Minibinder variants against an SCP2 domain-containing protein

A tryptophan on a β-strand marks this site on an SCP2 domain-containing protein from Streptosporangiales. A phenylalanine on the same strand and the leucines of a nearby helix extend the hydrophobic surface around it. All structures and outcomes here are computed, with no binding measurements behind them.

Target sequence: MISEDAAPPVGTRSHSARHITDHHDVELPVLLRLLEQVRPSGDAELVSFRWDRGASSPNAGTAVRLEATVTRRVPGADPAHAAIHQSVHVVDDDDRVRSRSSVVWSAPADLSPGVAAEWEAADFASVRWGARLRDRLSADPAFARAARSFDGTIAFTAPDRQVHFRIYRGAVVEVARKSLDGATFAIDGPDLAWVELLGAASNDFVRRASEGRFRVHGSGYQYLRMIKTVMIMLDHARAPERETVREATRA

Starting binder: GIKIILLALPKTEFPTLADGFNEALRIADAVFDRKRLDEVIVTLVAGEPHPEYVLLEIRFEYEDN

This is the structural model for those sequences.
């Protein structure tokens, strides 16, 4: 049995202590040292580190910290381990993001097939996640009405994964990792953008998209025509995340 | 441009994965003009762990002339 302290849920935030910079960006070895302070569990080992240059570098004497958010929690390639992904920002005291990193940790986990299946169902854009969303949509007459005229495929995409919803006559008729004919349109965003949307107090997708957090690929016309359908899909996608948080706080 | 370096770090000198990642990032930070780097990726080389070495791959993306 794995506690949430040993394998924290998606959306878990952590931060490092402050570090005063020199004349350059945070040195990469210093960044690695700060990463130890956001390790998701005591037994987690870093197995992938990606750093991307930000739009601006801090000046010498600027205080920065790491802000980390767990973006994925999935079974590892080895069944004795879990893969825990974090989005890591270097931020200053004004909360400006100075650079971005993505990391993957390998943590010991002894996952039964049932627990592994639940983790996959909770993993955004997995096929099992998409199948659960389809089931929730099939119970909602508002989805059927909003999607009645759409004959096509809507995809949600993140780095290195995607889920496709084939929609016909107001119903999701197939959920797949990839459709043979491609998506009519796809909503694309980084893992952190999806985590923040799904955990937000309200379904503010339209605002987040207007701020550039998401991109639309494919038919922009069909995306705009189907925006109500997209919003209903996102409402249902957010419901399990909010139910999990409420249960955790009731104990 | 893109440059890829493979490191084989002796476990006797780098007994933990953190030690290996720290050395890989030190090399990345010291070898290239940091102002020219756009992206650095360090990953543990996939496959069975080597008994004597930590095997890391470093990929750099940097501005060319």
């Amino acid at each position: 049995m794995i506690s949430e302290d040993a394998a924290p849920p998606v959306g878990t935030r952590s931060h490092s202590a402050r570090h005063i910079t020199d004349h350059h960006d945070v040195e990469l070895p210093v960044l690695l040292r700060l990463l130890e302070q956001v390790r998701p569990s005591g037994d987690a080992e870093l197995v992938s580190f990606r750093w991307d240059r930000g739009a601006s570098s801090p000046n010498a004497g600027t205080a920065v910290r790491l802000e980390a958010t767990v973006t994925r929690r999935v079974p590892g390639a080895d069944p004795a381990h879990a893969a825990i992904h974090q989005s890591v920002h270097v931020v200053d005291d004004d909360d400006r993001v100075r650079s971005r990193s993505s990391v993957v940790w390998s943590a010991p986990a002894d996952l039964s097939p049932g627990v592994a299946a639940e983790w996959e169902a909770a993993d955004f854009a997995s096929v099992r996640w998409g199948a659960r969303l389809r089931d929730r949509l099939s119970a909602d007459p508002a989805f059927a009405r909003a999607a009645r005229s759409f004959d096509g495929t809507i995809a949600f995409t993140a780095p290195d994964r995607q889920v496709h919803f084939r929609i016909y006559r107001g119903a999701v008729v197939e959920v797949a990792r990839k459709s043979l004919d491609g998506a009519t349109f796809a909503i694309d965003g980084p893992d952190l953008a999806w985590v923040e949307l799904l955990g937000a107090a309200s379904n503010d997708f339209v605002r987040r998209a207007s701020e550039g957090r998401f991109r639309v690929h494919g038919s922009g016309y069909q995306y705009l025509r189907m925006i109500k359908t997209v919003m209903i899909m996102l409402d249902h996608a957010r419901a399990p995340e909010r139910e999990t948080v409420r249960e955790a706080t009731r104990a | 441009g893109i440059k890829i370096i493979l490191l084989a770090l002796p476990k006797t000198e780098f007994p933990t994965l953190a030690d290996g990642f720290n050395e890989a990032l030190r090399i990345a930070d010291a070898v290239f003009d940091r102002k020219r780097l756009d992206e650095v990726i360090v990953t543990l080389v996939a496959g069975e762990p080597h008994p004597e070495y930590v095997l890391l791959e470093i990929r750099f993306e940097y501005e060319d002339n």

The binder's second strand pairs with the target strand, its V40, V42 and L44 making backbone hydrogen bonds to target W51, F49 and V47, respectively. Its first helix lays F21 against that strand and L25 against target L28, L32 and F49. Each round alters the running best, initially this design.

Round 1. Think of L to A at position 25 as a predicted upgrade to binding. On the binder helix, alanine keeps leucine's contacts with target L28 and L32 and trades F49 for P29, while binder V42 now meets F49. The smaller side chain may let the helix settle closer. The swap is carried forward.

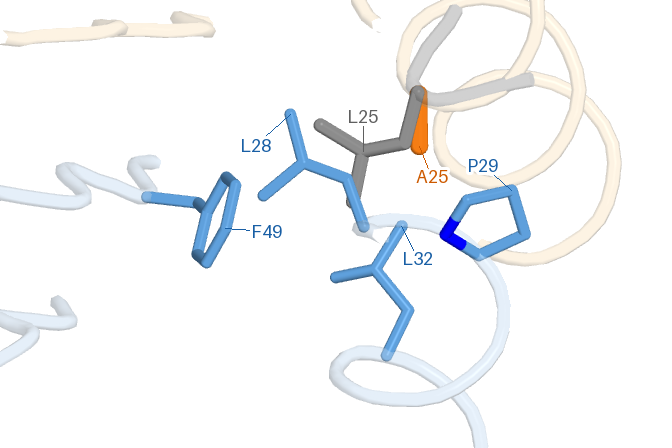
L to A at position 25, with the old side chain gray, the new one orange and target L28, P29, L32 and F49 blue. The close-ups each come from a single predicted structure, whose polar contacts are dashed; a bond that most other predictions lack is treated as absent in the text.

Round 2. On this prediction, F to Y at position 21 with E to V at position 39 would make binding much weaker. Helix residue F21 lies against target L46, V47 and F49, and loop residue E39 forms a salt bridge with target R50. The variant cannot be placed reliably, so a buried hydroxyl, the missing charge or both could be responsible. Neither swap is kept.

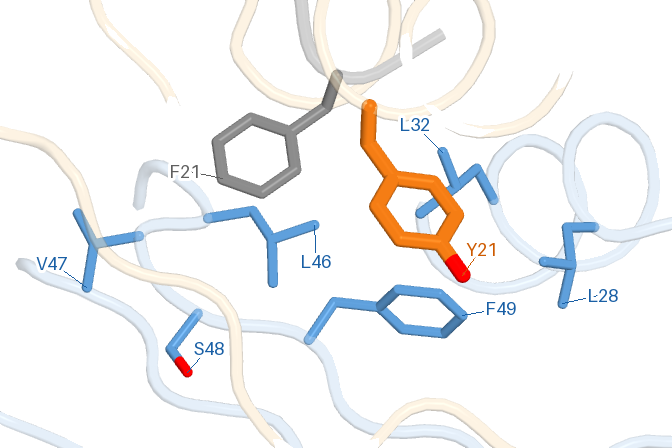
F to Y at position 21, overlaid on the earlier pose beside target L46, V47 and F49.

Round 3. With A to R at position 25, affinity is estimated to be far lower than that of the running best. Alanine nestles among target L28, P29 and L32, whereas arginine yields no dependable bound arrangement. A long, charged side chain probably fits poorly on this nonpolar patch. A25 stays.

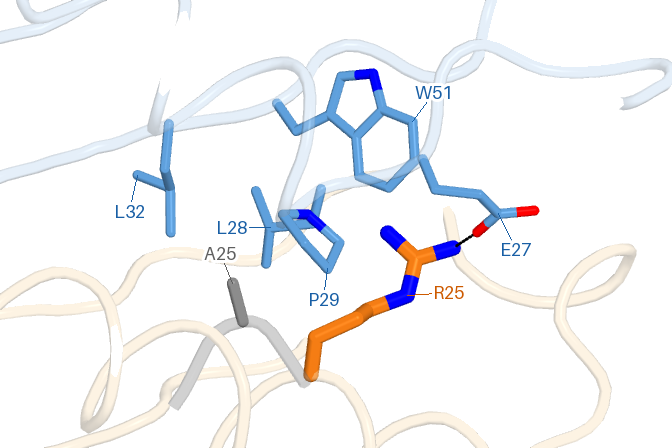
A to R at position 25, with target L28, P29 and L32.

Round 4. The variant with R to K at position 34 behaves as a compromised binder in the model. Both helix residues hydrogen-bond to the backbone of target V26 and lean on W51, so their own contacts do not explain the loss. Binder D29 now sits near the like charge of target E27, which may contribute. R34 stays.

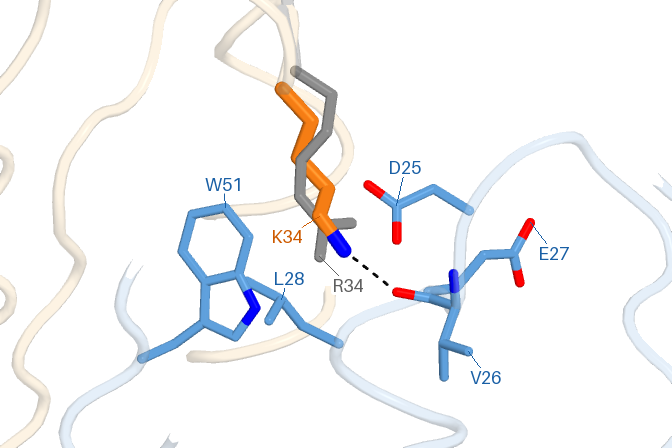
R to K at position 34, with target V26, E27 and W51.

Round 5. Think of R to K at position 34 plus L to P at position 37 as neutral for predicted binding. Lysine loses arginine's hold on target V26 and W51, while proline in the loop, like leucine, only grazes W51 and R53. Binder R36 gains a salt bridge to target D25. Since lysine alone fares worse, proline may compensate by reshaping the loop. The pair is not adopted.

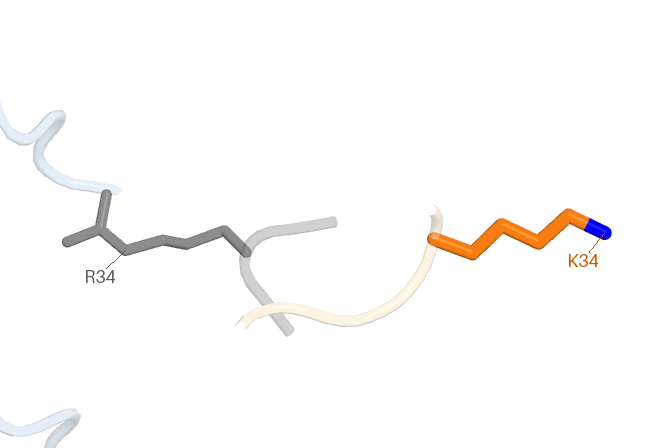
R to K at position 34, with the old binder overlaid on the new pose.

Round 6. D to L at position 29 with R to F at position 34 would, as modelled, make binding weaker. On the helix, D29 touches target E27 and hydrogen-bonds to the L28 backbone; leucine touches L28 and P29 without that bond. F34 still meets target W51 but exchanges the V26 hydrogen bond for one from its backbone to R53. Binder A25 also loses target P29 and L32. Either swap could be at fault, and both are dropped.

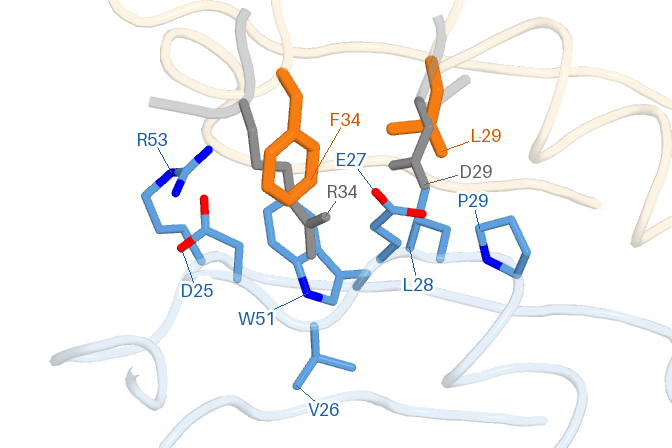
D to L at position 29 and R to F at position 34, with target V26, L28, P29, W51 and R53.

Round 7. The affinity of the variant with D to F at position 29 is estimated to be lower than that of the running best. The ring reaches target L28 and W51 but cannot replace aspartate's hydrogen bond, and binder A25 again parts from target P29 and L32. This suggests that a polar side chain here helps seat the helix. The swap is set aside.

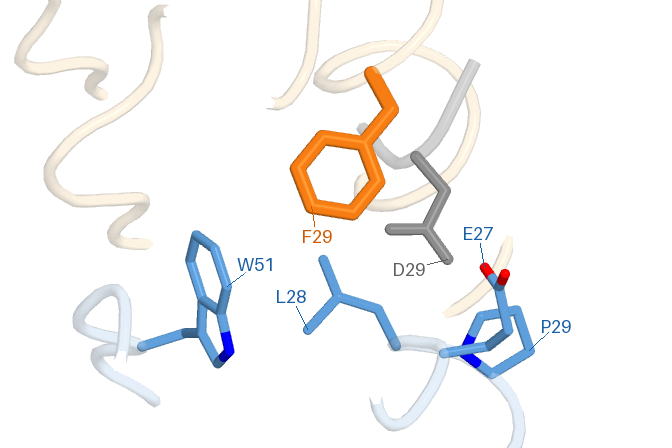
D to F at position 29, with target E27, L28, P29 and W51.

Round 8. The variant with F to W at position 21 is predicted to behave like the running best. Tryptophan keeps target L46, V47 and F49, adds L32 and S48, and hydrogen-bonds to the L46 backbone. The binder shifts, pairing its V42 with target W51 but losing the contacts of its R34 and the pairing of its D38 with target R53. Gains and losses appear to cancel, and F21 stays.

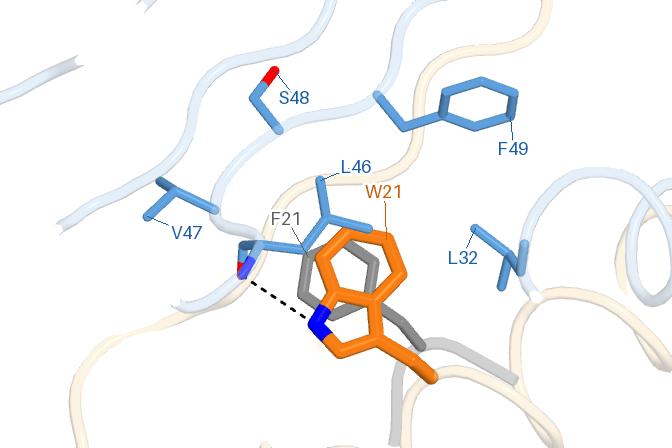
F to W at position 21, with target L32, L46, V47, S48 and F49.

Round 9. Think of V to D at position 45 as a large upgrade to predicted binding. Valine on the pairing strand has no lasting target contact, whereas aspartate hydrogen-bonds to target S48. The strand pairing slides, so binder V40 replaces D38 opposite target R53. Binder F32 gains target W51, and binder E39 loses its salt bridge. The benefit may come from the new bond, the new alignment or simply the removal of valine. This variant becomes the running best.

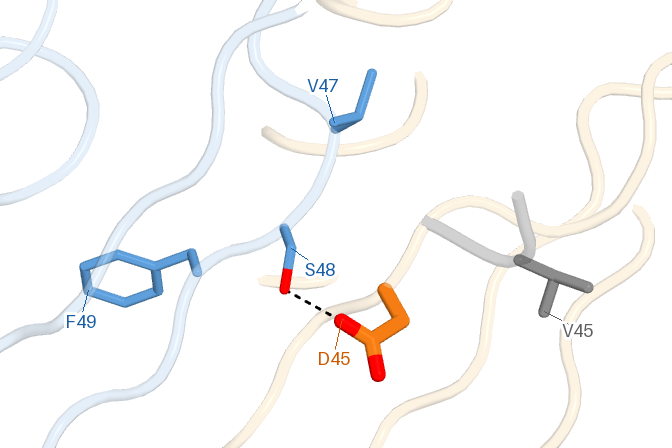
V to D at position 45, with the old binder overlaid on the new pose beside target V47, S48 and F49.

Round 10. On this prediction, N to H at position 22 would leave binding about the same. Asparagine on the helix only brushes target L32, while histidine rests against L32 and R33. Binder A25 loses target P29, possibly offsetting the gain. N22 stays.

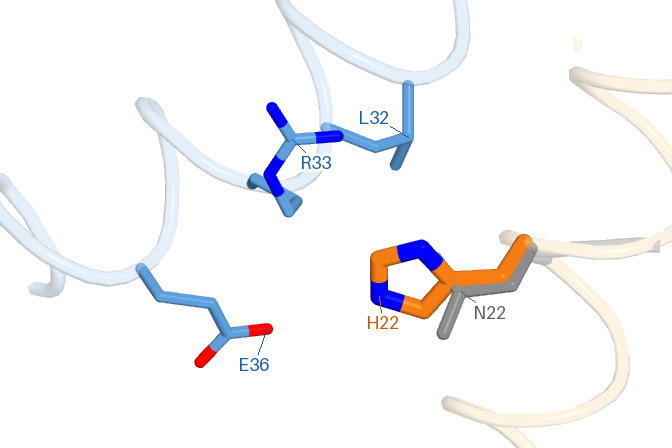
N to H at position 22, with target L32, R33 and E36.

Round 11. With R to G at position 36 and L to I at position 44, estimated affinity is close to that of the running best. Glycine gives up only the loop's faint contact with target R53. Isoleucine, a hydrophobic residue well suited to strands, preserves leucine's backbone pairing and packing with target F49. Neither swap is kept.

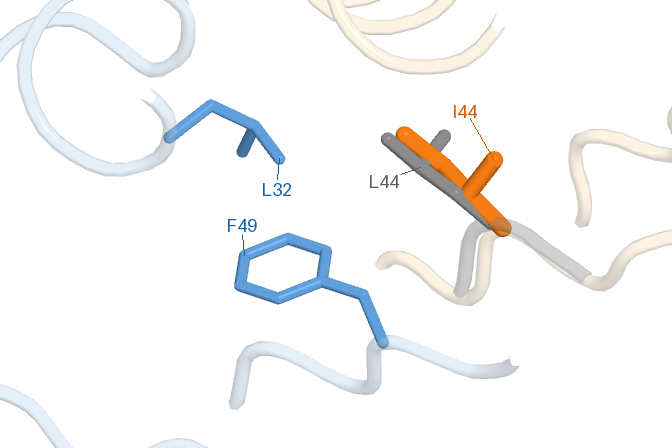
L to I at position 44, with target L32 and F49.

Round 12. The variant with R to Q at position 36 behaves, in the model, as the equal of the running best. Glutamine drops arginine's glancing contact with target R53, and binder F32 comes away from target W51. Neither contact seems to matter much. R36 stays.

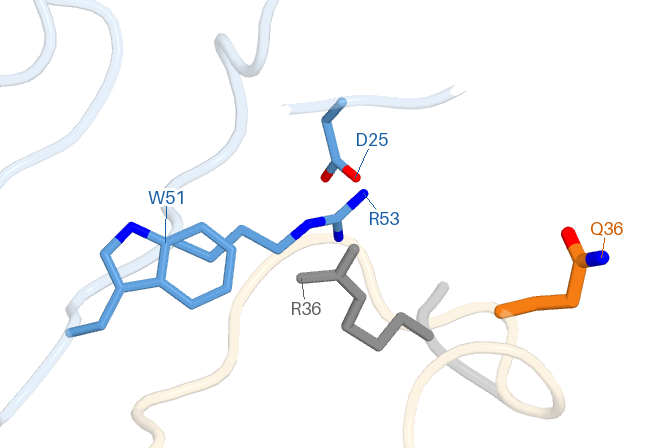
R to Q at position 36, with target D25, W51 and R53.

Round 13. Think of D to Q at position 29 with F to I at position 32 as an expected upgrade to binding. Glutamine keeps the contacts with target E27 and P29 and the hydrogen bond to the L28 backbone, without aspartate's negative charge beside E27. Further along the helix, isoleucine only skims target W51, where phenylalanine packed, and binder F21 gains target L32. Reduced repulsion is plausible, although binder D33 now approaches E27 and neither swap is tested alone. Both are carried forward.

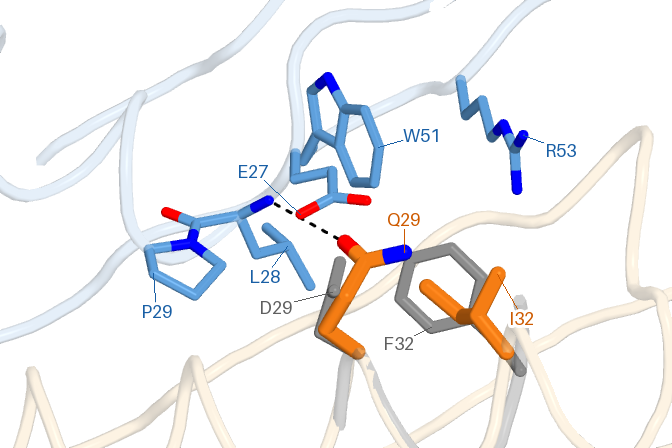
D to Q at position 29 and F to I at position 32, with target E27, L28, P29 and W51.

Round 14. A to L at position 46 would make predicted binding essentially no different. Both strand residues pair with the backbone of target V47 and rest against it, so the extra bulk finds no new partner. Binder F21 loses target L32 at no evident cost. A46 stays.

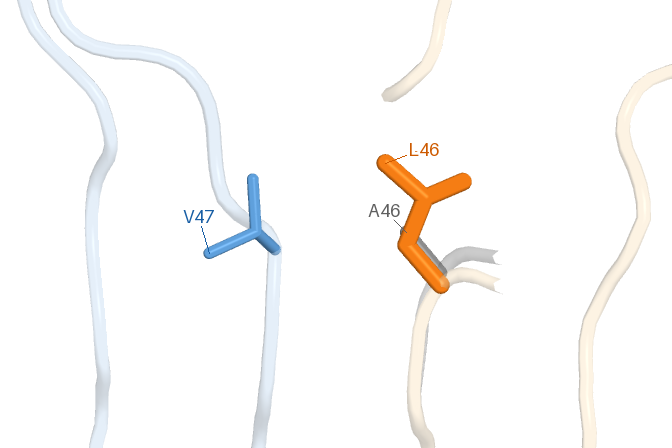
A to L at position 46, with target V47.

Round 15. For I to T at position 41 with D to N at position 45, affinity is estimated to be near that of the running best. On the strand, isoleucine lies against target R50 and D52; threonine keeps R50 and hydrogen-bonds to D52. Asparagine retains the bond to target S48, suggesting that position 45 needs no charge. The running best is unchanged.

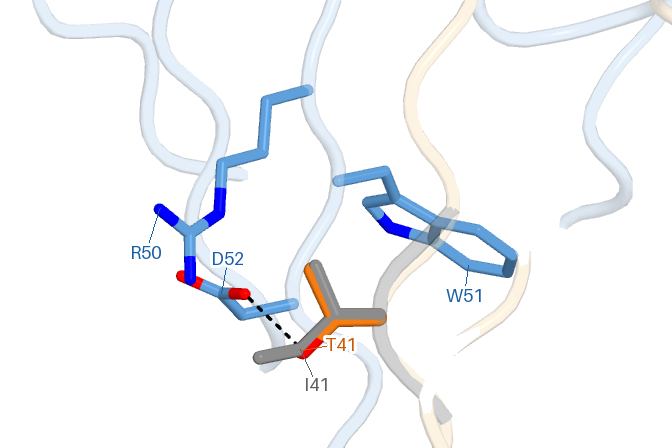
I to T at position 41, with target R50, W51 and D52.

Round 16. The variant with N to Y at position 22 and E to L at position 39 is modelled as equivalent to the running best. Tyrosine, like histidine earlier, turns a light touch on target L32 into packing with L32 and R33. Leucine loses glutamate's contact with target A55, while binder E61 gains a salt bridge to target R50. These exchanges bring no apparent net benefit, and neither swap is kept.

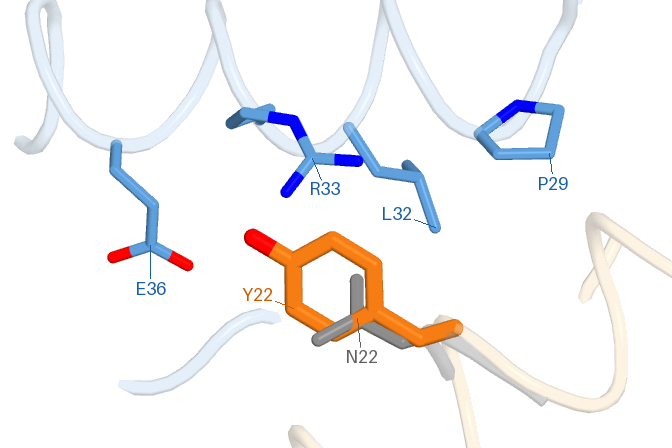
N to Y at position 22, with target P29, L32, R33 and E36.

Round 17. Think of L to P at position 44 as a severe downgrade to predicted binding. Leucine pairs with and packs against target F49, whereas proline touches only V47. The binder shifts, and its V40 loses the backbone bond to target R53. Proline has no amide hydrogen to donate and distorts strands, which probably disrupts the pairing. L44 stays.

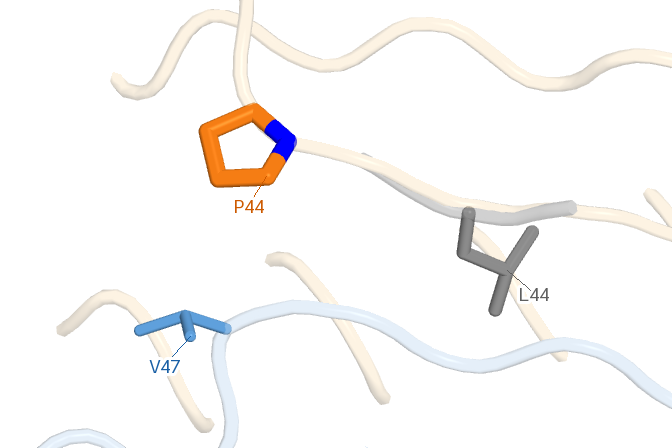
L to P at position 44, with the old binder overlaid on the new pose beside target V47.

Round 18. On this prediction, D to G at position 45 would leave binding much as it is. Glycine gives up the hydrogen bond to target S48 and just grazes V47. That bond thus looks dispensable, and the gain in round 9 may owe more to removing valine and to the accompanying shift. D45 stays.

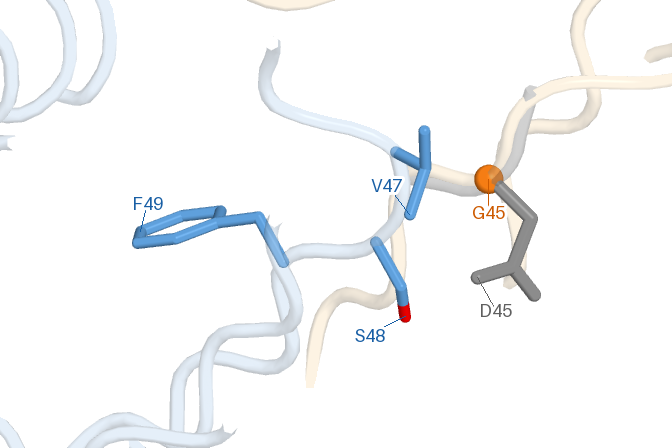
D to G at position 45, with target V47, S48 and F49.

The overall best is the round 13 design, predicted to bind far better than the start and with a confidently modelled interface. It carries L to A at position 25, D to Q at position 29, F to I at position 32 and V to D at position 45.

Final binder: GIKIILLALPKTEFPTLADGFNEAARIAQAVIDRKRLDEVIVTLDAGEPHPEYVLLEIRFEYEDN

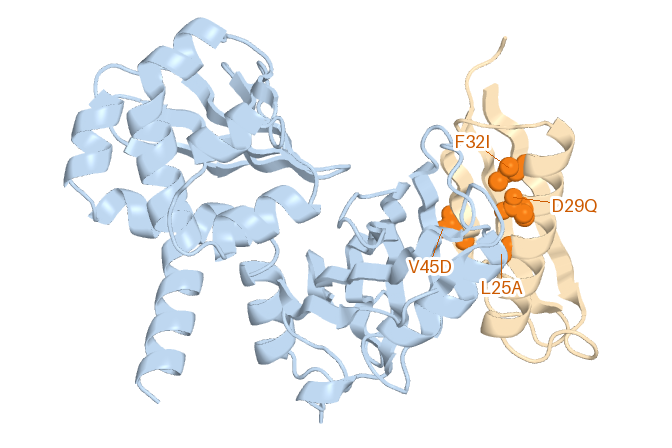
The whole final complex, with the target pale blue, the binder pale orange and side chains that differ from the start as orange spheres.

The predictions favor a binder that pairs an unbroken strand with the target's: binder V40, V42, L44 and A46 opposite target R53, W51, F49 and V47. Nonpolar side chains suit these positions, with isoleucine tolerated at 44 and leucine at 46. At binder position 45, aspartate outranks valine, and asparagine or glycine appears to serve equally well.

On the binder helix, the predictions favor phenylalanine or tryptophan at 21, a small residue at 25 against target L28 and L32, and a polar residue such as glutamine at 29 to hydrogen-bond with the target L28 backbone. Binder positions 22 and 36 look permissive. The swaps to avoid are proline at 44, arginine at 25, a bulky hydrophobic residue at 29 and, at least in the earlier pose, lysine alone at 34. Tyrosine at 21 combined with valine at 39 is also strongly disfavored, though the share of each is unknown.